Q: Which surface of the target, the Smr domain-containing protein from Alkalibaculum bacchi, does this nanobody cover? Both chains are numbered sequentially from their first residue.
Target sequence: MDNSLEVDLHGMTVMEARSFLQKVFKNLSINITEVVVIHGNNRGDKLANMVRKDFKHKRIDRKILSLNGGITILRLKMDY
Starting nanobody sequence: QVQLQESGGGLVQAGGSLRLSCAASGQTSGIYFMGWFRQAPGKEREFVALILLRTGRAYYADSVQGRFTISRDNAETTVYLQMNSLKPEDTAVYYCAAQVLLGETITEPKVYWGQGTQVTVSS

Co-folded model of the target and the binder:
Amino acid sequence: MDNSLEVDLHGMTVMEARSFLQKVFKNLSINITEVVVIHGNNRGDKLANMVRKDFKHKRIDRKILSLNGGITILRLKMDY
Amino acid sequence: QVQLQESGGGLVQAGGSLRLSCAASGQTSGIYFMGWFRQAPGKEREFVALILLRTGRAYYADSVQGRFTISRDNAETTVYLQMNSLKPEDTAVYYCAAQVLLGETITEPKVYWGQGTQVTVSS
Repeated sequence: MDNSLEVDLHGMTVMEARSFLQKVFKNLSINITEVVVIHGNNRGDKLANMVRKDFKHKRIDRKILSLNGGITILRLKMDY
Repeated sequence: QVQLQESGGGLVQAGGSLRLSCAASGQTSGIYFMGWFRQAPGKEREFVALILLRTGRAYYADSVQGRFTISRDNAETTVYLQMNSLKPEDTAVYYCAAQVLLGETITEPKVYWGQGTQVTVSS
């Protein structure tokens, strides 16, 4: 069973967004199987790059960029 | 492989409505996102709407927010774009897209495109 948590980073600086994501993952329920990160792609892909390239956590299995480039799905490991 | 079949395009007067359909066939169980893009003459293809098939959560370009609605059927293999309050600037070829997760050997999703359906909005 897949349980999603949606996280919206619009309006945040890269530093704010990184800190927010770290907090989300620190408190993340074991029942959550994916985190849907809304970051946008409206010129200056800094949030997108932070989410896709810089943000790391041991529970993350893979990262999936959406068709419009404004959402990244963080799929989580099932057996963690 | 996934095949996408669009339908529902046509000519409509400004202020009118159209409903586009996109039926997916083939290996559809791996489809994560489906969506609509459009391309007007002389312009680049632009994002219109996107739906996460598992949850039904929809996302829209600012230019269509409040006027267009993307939805899915119960089987999650067909998506619809209800276009209301149409304007001449909505005139374009509309393309359905499906984003599929492929196995462990692919780091990014594979994207399949339909052939496109013409929408023309006259003043």

A: It covers a mostly greasy patch of β-strand and loop with charge along one side. The target's Ile64, Ile71 and Ile73 supply the grease, and Ser66, Leu67 and Asn68 form an adjoining loop. Asp2, Glu6 and Glu34 supply negative charge, while Arg75 is positive. On the binder, Tyr32 and Phe33 in CDR1 and Leu50 and Tyr59 in CDR2 meet the greasy part. Arg54 pairs with Asp2 and Glu34, and Arg57 with Glu6. In CDR3, Gln99 hydrogen-bonds to the backbone of Leu65 and Leu67. Every structure and binding effect discussed here is computed; none has been measured in a laboratory.

Q: First trial, all in CDR3: glutamine 99 to tyrosine, leucine 102 to glutamate and valine 111 to tryptophan. Does this set render the binder less effective at binding the target?

A: Yes, it is predicted to be less effective, so the starting design stays the running best. Gln99 had hydrogen bonds to the target's loop backbone and Val111 packed against Leu67; Leu102 had no steady contact. The variant's pose is not reliable enough to show what replaces them. Two much bulkier side chains may crowd this loop, but the three substitutions cannot be separated.

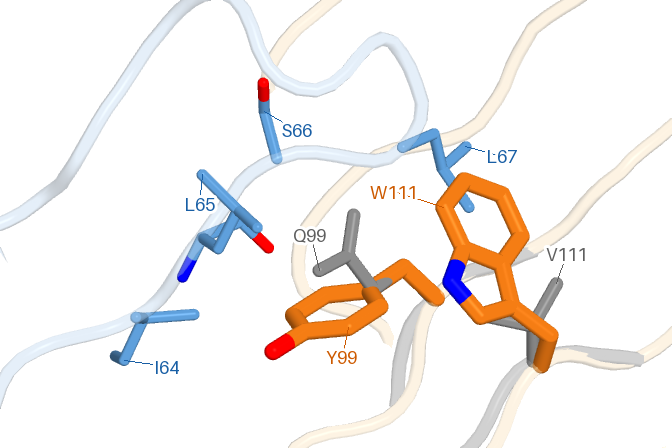
Glutamine 99 to tyrosine and valine 111 to tryptophan, laid onto the earlier pose near the target's Ile64, Leu65, Ser66 and Leu67; old side chains are gray, new ones orange and target residues blue. Dashes in these pictures mark polar contacts in a single prediction; the text goes by what most predictions agree on, which may be fewer bonds.

Q: I'm tempted to drop the next pair, both in CDR2: arginine 54 to phenylalanine and tyrosine 59 to phenylalanine. Would that mean missing a better binder?

A: No, drop it; predicted binding declines, and the running best is unchanged. Arg54 formed salt bridges with the target's Asp2 and Glu34, though it also sat near the like-charged Arg75. Tyr59 packed against Ile71. Phenylalanine has no charge to offer those acids, a plausible cost, but the pose is uncertain and the pair was tried together.

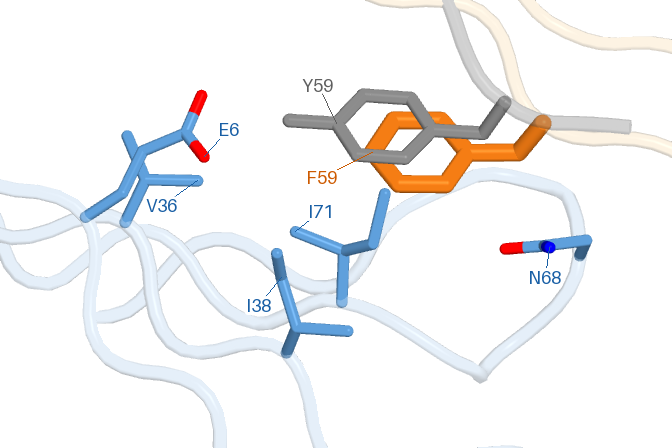
Tyrosine 59 to phenylalanine, with the target's Glu6, Val36, Ile38, Asn68 and Ile71.

Q: Next come phenylalanine 33 to glutamine in CDR1, with threonine 105 to glycine and threonine 107 to glycine in CDR3. Explain whether this variant gains or loses affinity for the target compared with the running best.

A: It is predicted to gain affinity, and it becomes the running best. Phe33 packed on Ser66, Leu67 and Ile73. Gln33 gives up Ile73 but keeps the other two and adds side-chain hydrogen bonds to the backbone of Leu65 and Leu67. Gln99 loses its contacts with Ser66 and Leu67, keeping its bond to the Leu65 backbone. Elsewhere, Leu50 reaches Asn68 and Arg57 hydrogen-bonds to Ser4. The new glycines only graze the target. A polar side chain plausibly suits exposed loop backbone, but the trial doesn't isolate Gln33 from the glycines.

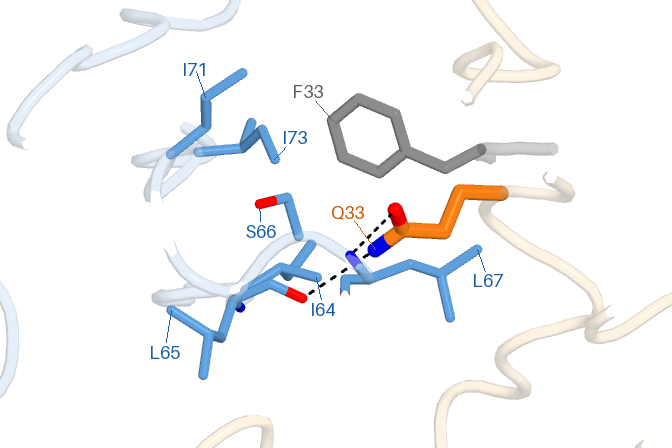
Phenylalanine 33 to glutamine, with the target's Ile64, Leu65, Ser66, Leu67, Ile71 and Ile73.

Q: Now a single CDR1 substitution, tyrosine 32 to phenylalanine. State whether it is favourable or unfavourable for binding.

A: Unfavourable, by prediction; the running best stands. Tyr32 packs on the target's Ile64 and Ile73 and hydrogen-bonds to Glu34. Phenylalanine lacks the hydroxyl and cannot make that bond, which may be the cost here. The variant's own contacts are too uncertain to confirm it.

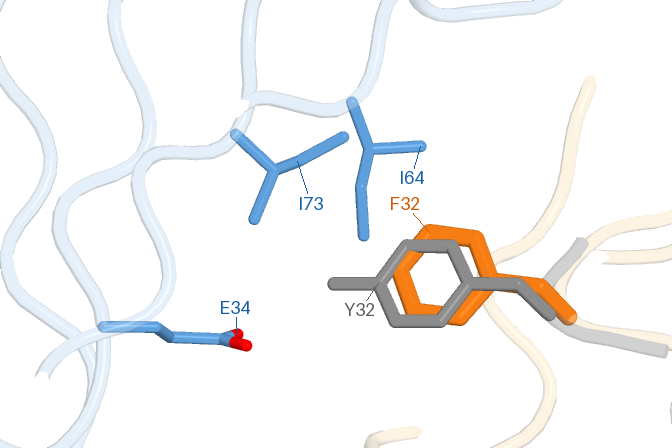
Tyrosine 32 to phenylalanine, with the target's Glu34, Ile64 and Ile73.

Q: Three together: glutamine 33 to valine in CDR1, and leucine 50 to tryptophan and leucine 52 to phenylalanine in CDR2. Does this set render the binder less effective at binding the target?

A: Yes, much less effective in the predictions, so nothing is carried forward. Gln33 was bonded to the loop backbone, Leu50 packed on Leu67 and Asn68, and Leu52 on Ile73. Valine's side chain cannot hydrogen-bond, which may contribute. With no dependable pose, the damage can't be divided among the three.

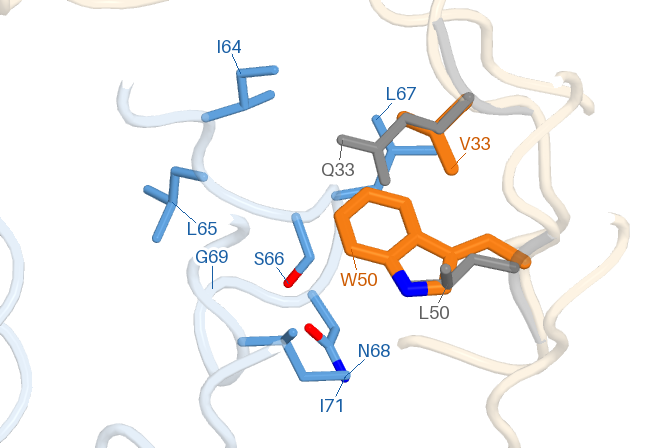
Leucine 50 to tryptophan and glutamine 33 to valine, laid onto the earlier pose near the target's Ile64, Leu65, Ser66, Leu67, Asn68, Gly69 and Ile71.

Q: I'm tempted to drop another trio: arginine 57 to asparagine and tyrosine 59 to tryptophan in CDR2, with glutamine 99 to valine in CDR3. Would that mean missing a better binder?

A: No, drop it; binding is predicted to fall sharply, and the running best remains. Arg57 had a salt bridge with the target's Glu6 and hydrogen bonds to Ser4. Tyr59 bonded to Glu6 and packed on Ile71, while Gln99 held the Leu65 backbone. Asparagine is neutral, so the pairing with Glu6 goes, a likely part of the loss. The pose is unclear and the shares unknown.

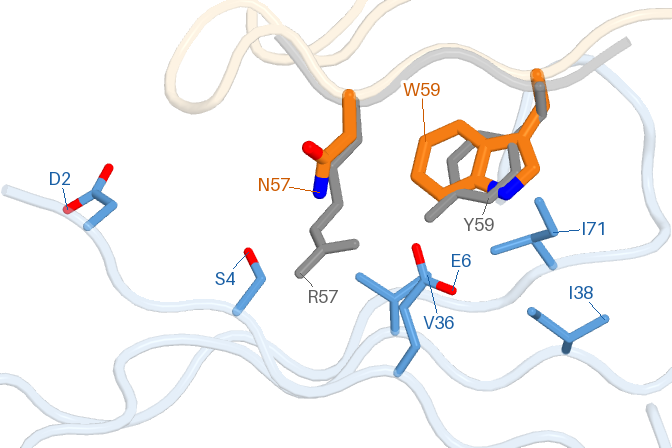
Tyrosine 59 to tryptophan and arginine 57 to asparagine, with the target's Asp2, Ser4, Glu6, Val36, Ile38 and Ile71.

Q: A small one in CDR2: threonine 55 to serine. Explain whether the variant gains or loses affinity for the target compared with the running best.

A: It gains affinity, according to the predictions, and is the new running best. Thr55 only brushed Asp2 and Glu34; Ser55 hydrogen-bonds to Glu34. Leu52 and Tyr59 now also pack on Val36, and Arg57 on Ser4, while Ala97 loses Leu67. Both residues carry a hydroxyl, so serine's smaller size may be what allows the closer fit.

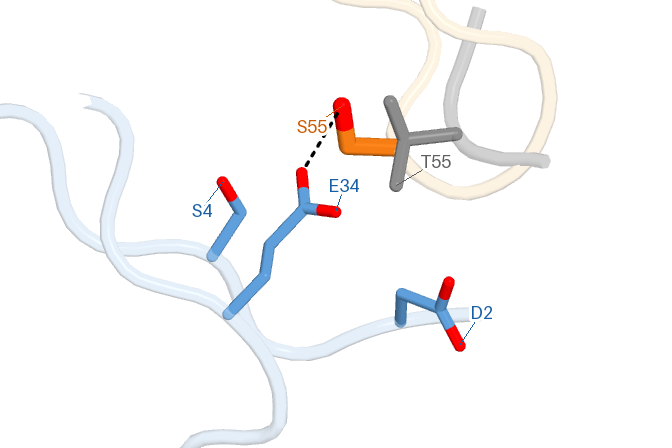
Threonine 55 to serine, with the target's Asp2, Ser4 and Glu34.

Q: Back to CDR3, for glutamine 99 to leucine alone. State whether it is favourable or unfavourable for binding.

A: Unfavourable in the model; the running best holds. Leu99 packs on Ser66 and Leu67 but gives up the hydrogen bond to the Leu65 backbone. Gln33 gains a bond to Ser66, Ala97 packs on Leu67 and Pro109 on Leu65, yet the prediction still falls. The inference is that the added packing does not repay the lost polar contact.

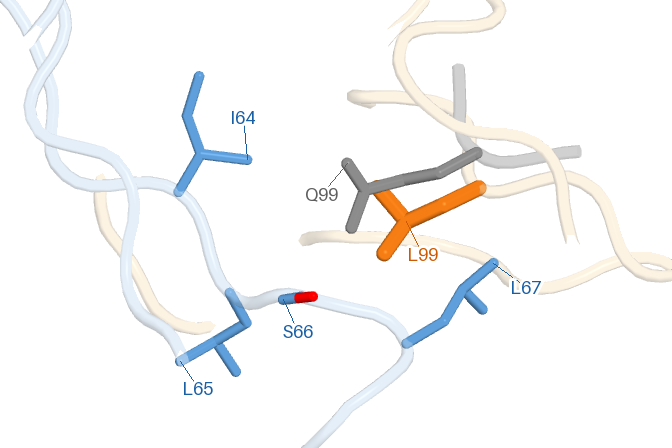
Glutamine 99 to leucine, with the target's Ile64, Leu65, Ser66 and Leu67.

Q: Next, leucine 52 to histidine and arginine 54 to valine in CDR2, plus leucine 101 to phenylalanine in CDR3. Does this set render the binder less effective at binding the target?

A: Yes, far less effective by prediction, and the running best is kept. Leu52 packed on the target's Val36 and Ile73, and Leu101 on Arg62 and Ile64. Arg54's only listed contact was an unhelpful closeness to Arg75. Histidine is more polar than leucine and probably suits that greasy spot less well. No trustworthy pose shows which change hurts most.

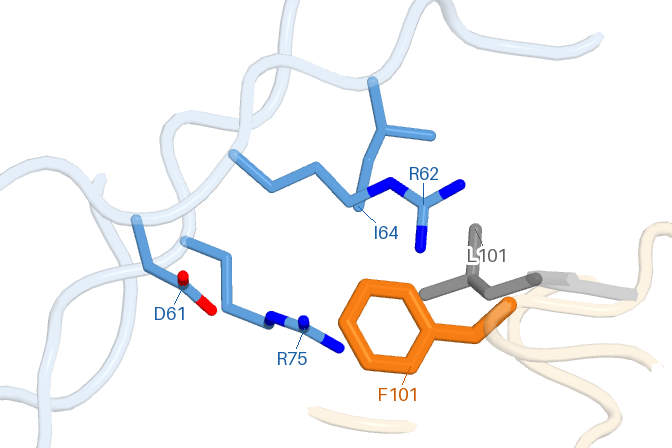
Leucine 101 to phenylalanine, laid onto the earlier pose near the target's Asp61, Arg62, Ile64 and Arg75.

Q: I'm tempted to drop leucine 52 to isoleucine, a lone CDR2 substitution. Would that mean missing a better binder?

A: No, drop it; predicted binding declines, leaving the running best in place. Ile52 still packs on Ile73 but loses Val36. The two side chains are equally greasy and differ in shape, so shape is the likely reason.

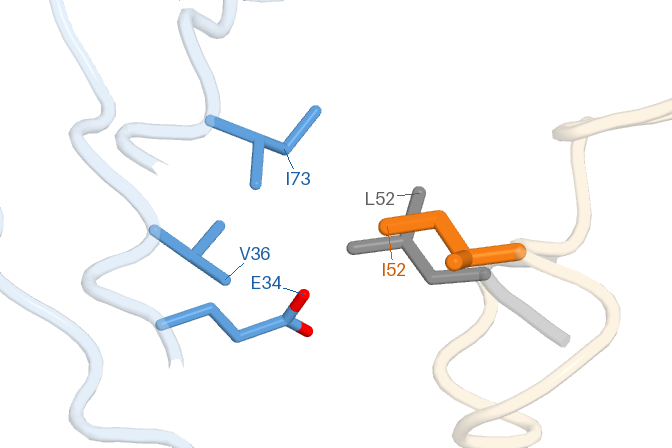
Leucine 52 to isoleucine, with the target's Glu34, Val36 and Ile73.

Q: Tyrosine 32 to phenylalanine returns, now beside Ser55. Explain whether the variant gains or loses affinity for the target compared with the running best.

A: Neither; affinity is predicted to be about the same, and the running best is retained. Phe32 loses the hydrogen bond to Glu34, keeps Ile64 and Ile73, and adds packing on Arg75. Ser55 already bonds to Glu34 in this background, which may be why the loss matters less than before.

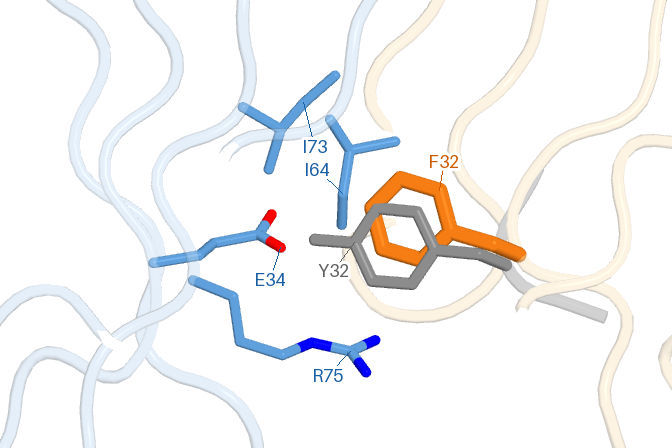
Tyrosine 32 to phenylalanine in the serine 55 background, with the target's Glu34, Ile64, Ile73 and Arg75.

Q: Isoleucine 31 to arginine and glutamine 33 to alanine in CDR1, with arginine 57 to serine in CDR2. State whether this set is favourable or unfavourable for binding.

A: Strongly unfavourable, the predictions say; the running best is untouched. Ile31 had no steady contact, but Gln33 held the Leu65 and Leu67 backbone, and Arg57 held Ser4 and Glu6. Serine has no charge to pair with Glu6, a probable cost. The pose is unreliable, and the three effects remain entangled.

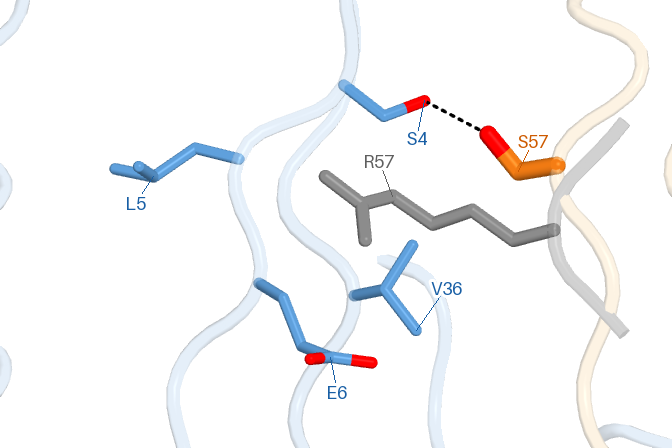
Arginine 57 to serine, with the target's Ser4, Leu5, Glu6 and Val36.

Q: Tyrosine 32 to phenylalanine again, joined by serine 55 to glycine in CDR2 and glutamate 108 to tryptophan in CDR3. Does this set render the binder less effective at binding the target?

A: Yes, much less effective by prediction, so the running best stays. The phenylalanine alone was neutral in this same background, so the harm probably involves the other two. Glycine has no side chain to keep Ser55's bond to Glu34. Glu108 had no steady contact, and the uncertain pose doesn't show what tryptophan does there.

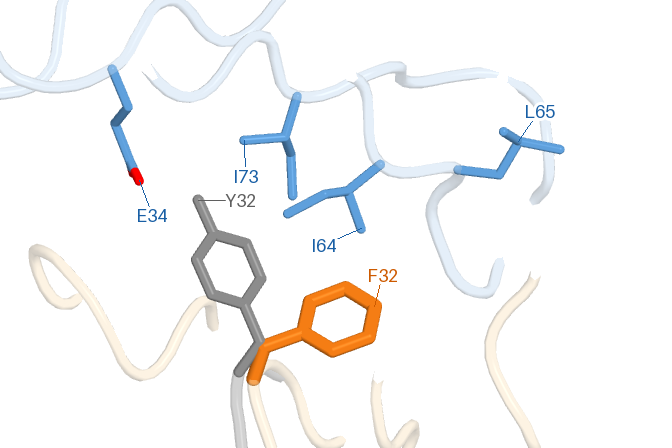
Tyrosine 32 to phenylalanine, with the target's Glu34, Ile64, Leu65 and Ile73.

Q: I'm tempted to drop tyrosine 59 to valine, alone in CDR2. Would that mean missing a better binder?

A: No, drop it; binding is predicted to decline greatly, and the running best continues. Tyr59 bonded to Glu6 and packed on Val36 and Ile71; Val59 keeps only Ile71. Leu50 also loses Asn68, and Leu52 loses Val36. Valine is smaller and cannot form the hydrogen bond, which plausibly explains much of the drop.

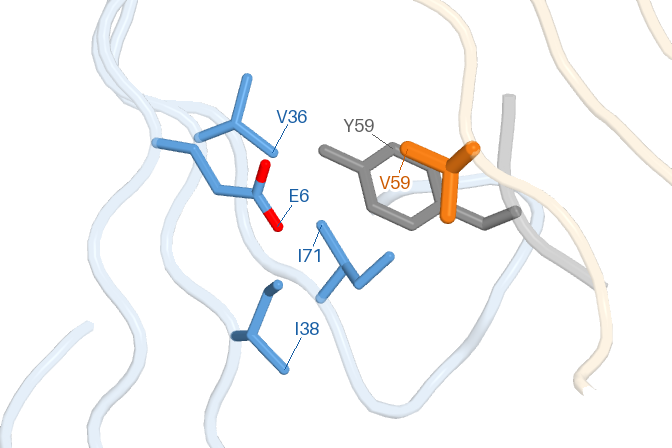
Tyrosine 59 to valine, with the target's Glu6, Val36, Ile38 and Ile71.

Q: Tyrosine 59 to phenylalanine in CDR2, with leucine 101 to phenylalanine and glycine 107 to arginine in CDR3. Explain whether the variant gains or loses affinity for the target compared with the running best.

A: It loses a great deal of affinity in the predictions, and the running best is unchanged. Phe59 packs on Ile38 and Ile71 but drops Glu6 and Val36. Phe101 keeps Leu101's contacts with Arg62 and Ile64, and Arg107 finds no steady partner. Arg54 gains a salt bridge with Asp2 and Ala97 packs on Leu67, but Leu50 loses Leu67, Ser55 loses Glu34, and Arg57 loses the Ser4 backbone. The missing hydroxyl at 59 may contribute; the trial can't isolate it.

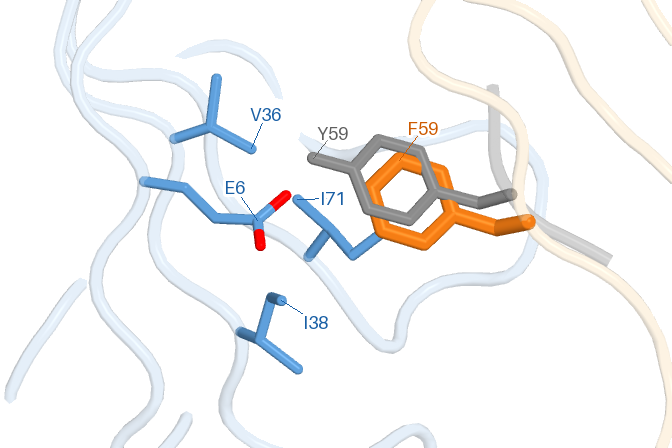
Tyrosine 59 to phenylalanine, with the target's Glu6, Val36, Ile38 and Ile71.

Q: Leucine 102 to tyrosine, on its own in CDR3. State whether it is favourable or unfavourable for binding.

A: Neither; it looks neutral in the predictions, and the running best is kept. Both side chains only skim the target's Arg62, so a change here plausibly has little to gain or lose.

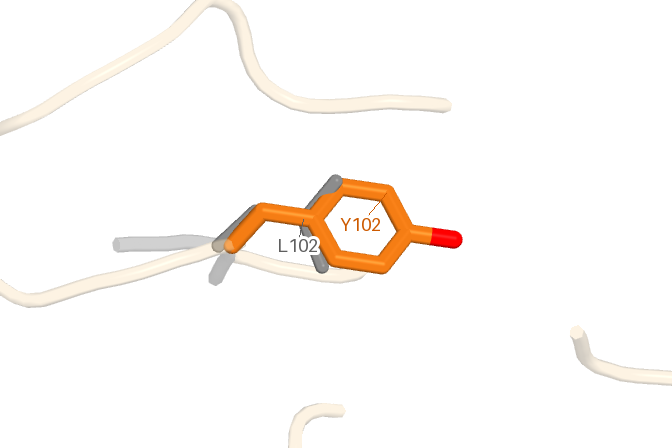
Leucine 102 to tyrosine, with no target residue close enough to be drawn.

Q: Tyrosine 32 to phenylalanine once more, paired with proline 109 to valine in CDR3. Does this pair render the binder less effective at binding the target?

A: No, it is predicted to be more effective, and it becomes the running best. Phe32 keeps Ile64 and Ile73 without the bond to Glu34. Val109 just touches Arg62, while nearby Ile106 packs on Leu65 and the backbone of Glu108 hydrogen-bonds to Arg62. Arg54 is no longer crowded by Arg75. Since the phenylalanine alone was neutral here, valine 109 or the combination probably matters, perhaps by letting CDR3 settle differently.

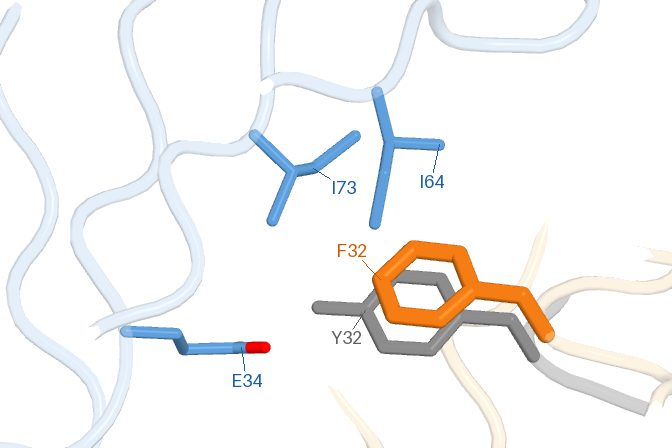
Tyrosine 32 to phenylalanine, with the target's Glu34, Ile64 and Ile73.

Q: Which design is the overall best, then, and how does it compare with the start?

A: The last running best, carrying Phe32, Gln33, Ser55, Gly105, Gly107 and Val109. It is predicted to bind far better than the starting design.
Final nanobody sequence: QVQLQESGGGLVQAGGSLRLSCAASGQTSGIFQMGWFRQAPGKEREFVALILLRSGRAYYADSVQGRFTISRDNAETTVYLQMNSLKPEDTAVYYCAAQVLLGEGIGEVKVYWGQGTQVTVSS

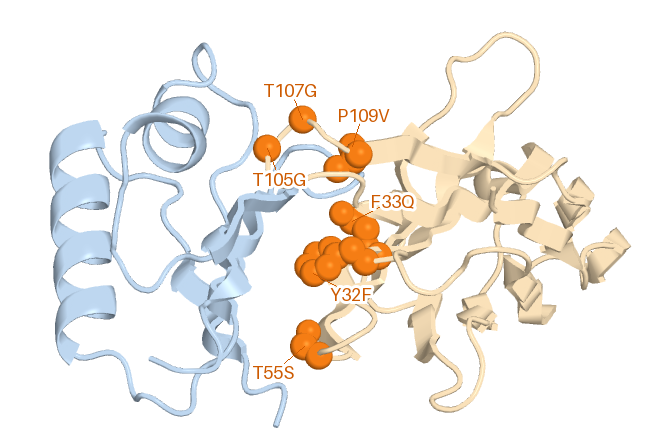
The whole final complex, with the target pale blue, the binder pale orange and the side chains that differ from the start as orange spheres.

Q: What does this target want from a binder?

A: The predictions favor matching each part of the surface in kind. Against the target's acids, keep Arg57 for Glu6 and Ser4; both neutral replacements sat in sets that fell sharply. Keep Tyr59, which combines packing with a bond to Glu6: valine alone was very costly, and phenylalanine and tryptophan appeared only in losing sets. At 55, a small hydroxyl side chain suits Glu34, with serine better than threonine.

Against the greasy strands, keep leucine at 52, where even isoleucine was worse, and a flat aromatic at 32. Phenylalanine serves there once Ser55 is present. Leucine also looks sensible at 50 and 101, though their replacements were tested only in groups.

Along the loop from Leu65 to Leu67, use side chains that hydrogen-bond to backbone: glutamine at 33 and 99. Leucine at 99 was worse by itself; the evidence at 33 comes from groups. In CDR3, glycines at 105 and 107 and valine at 109 belong to improved sets, though none is proven alone. Avoid trading polar contacts for grease, or adding bulk where the fit is already close.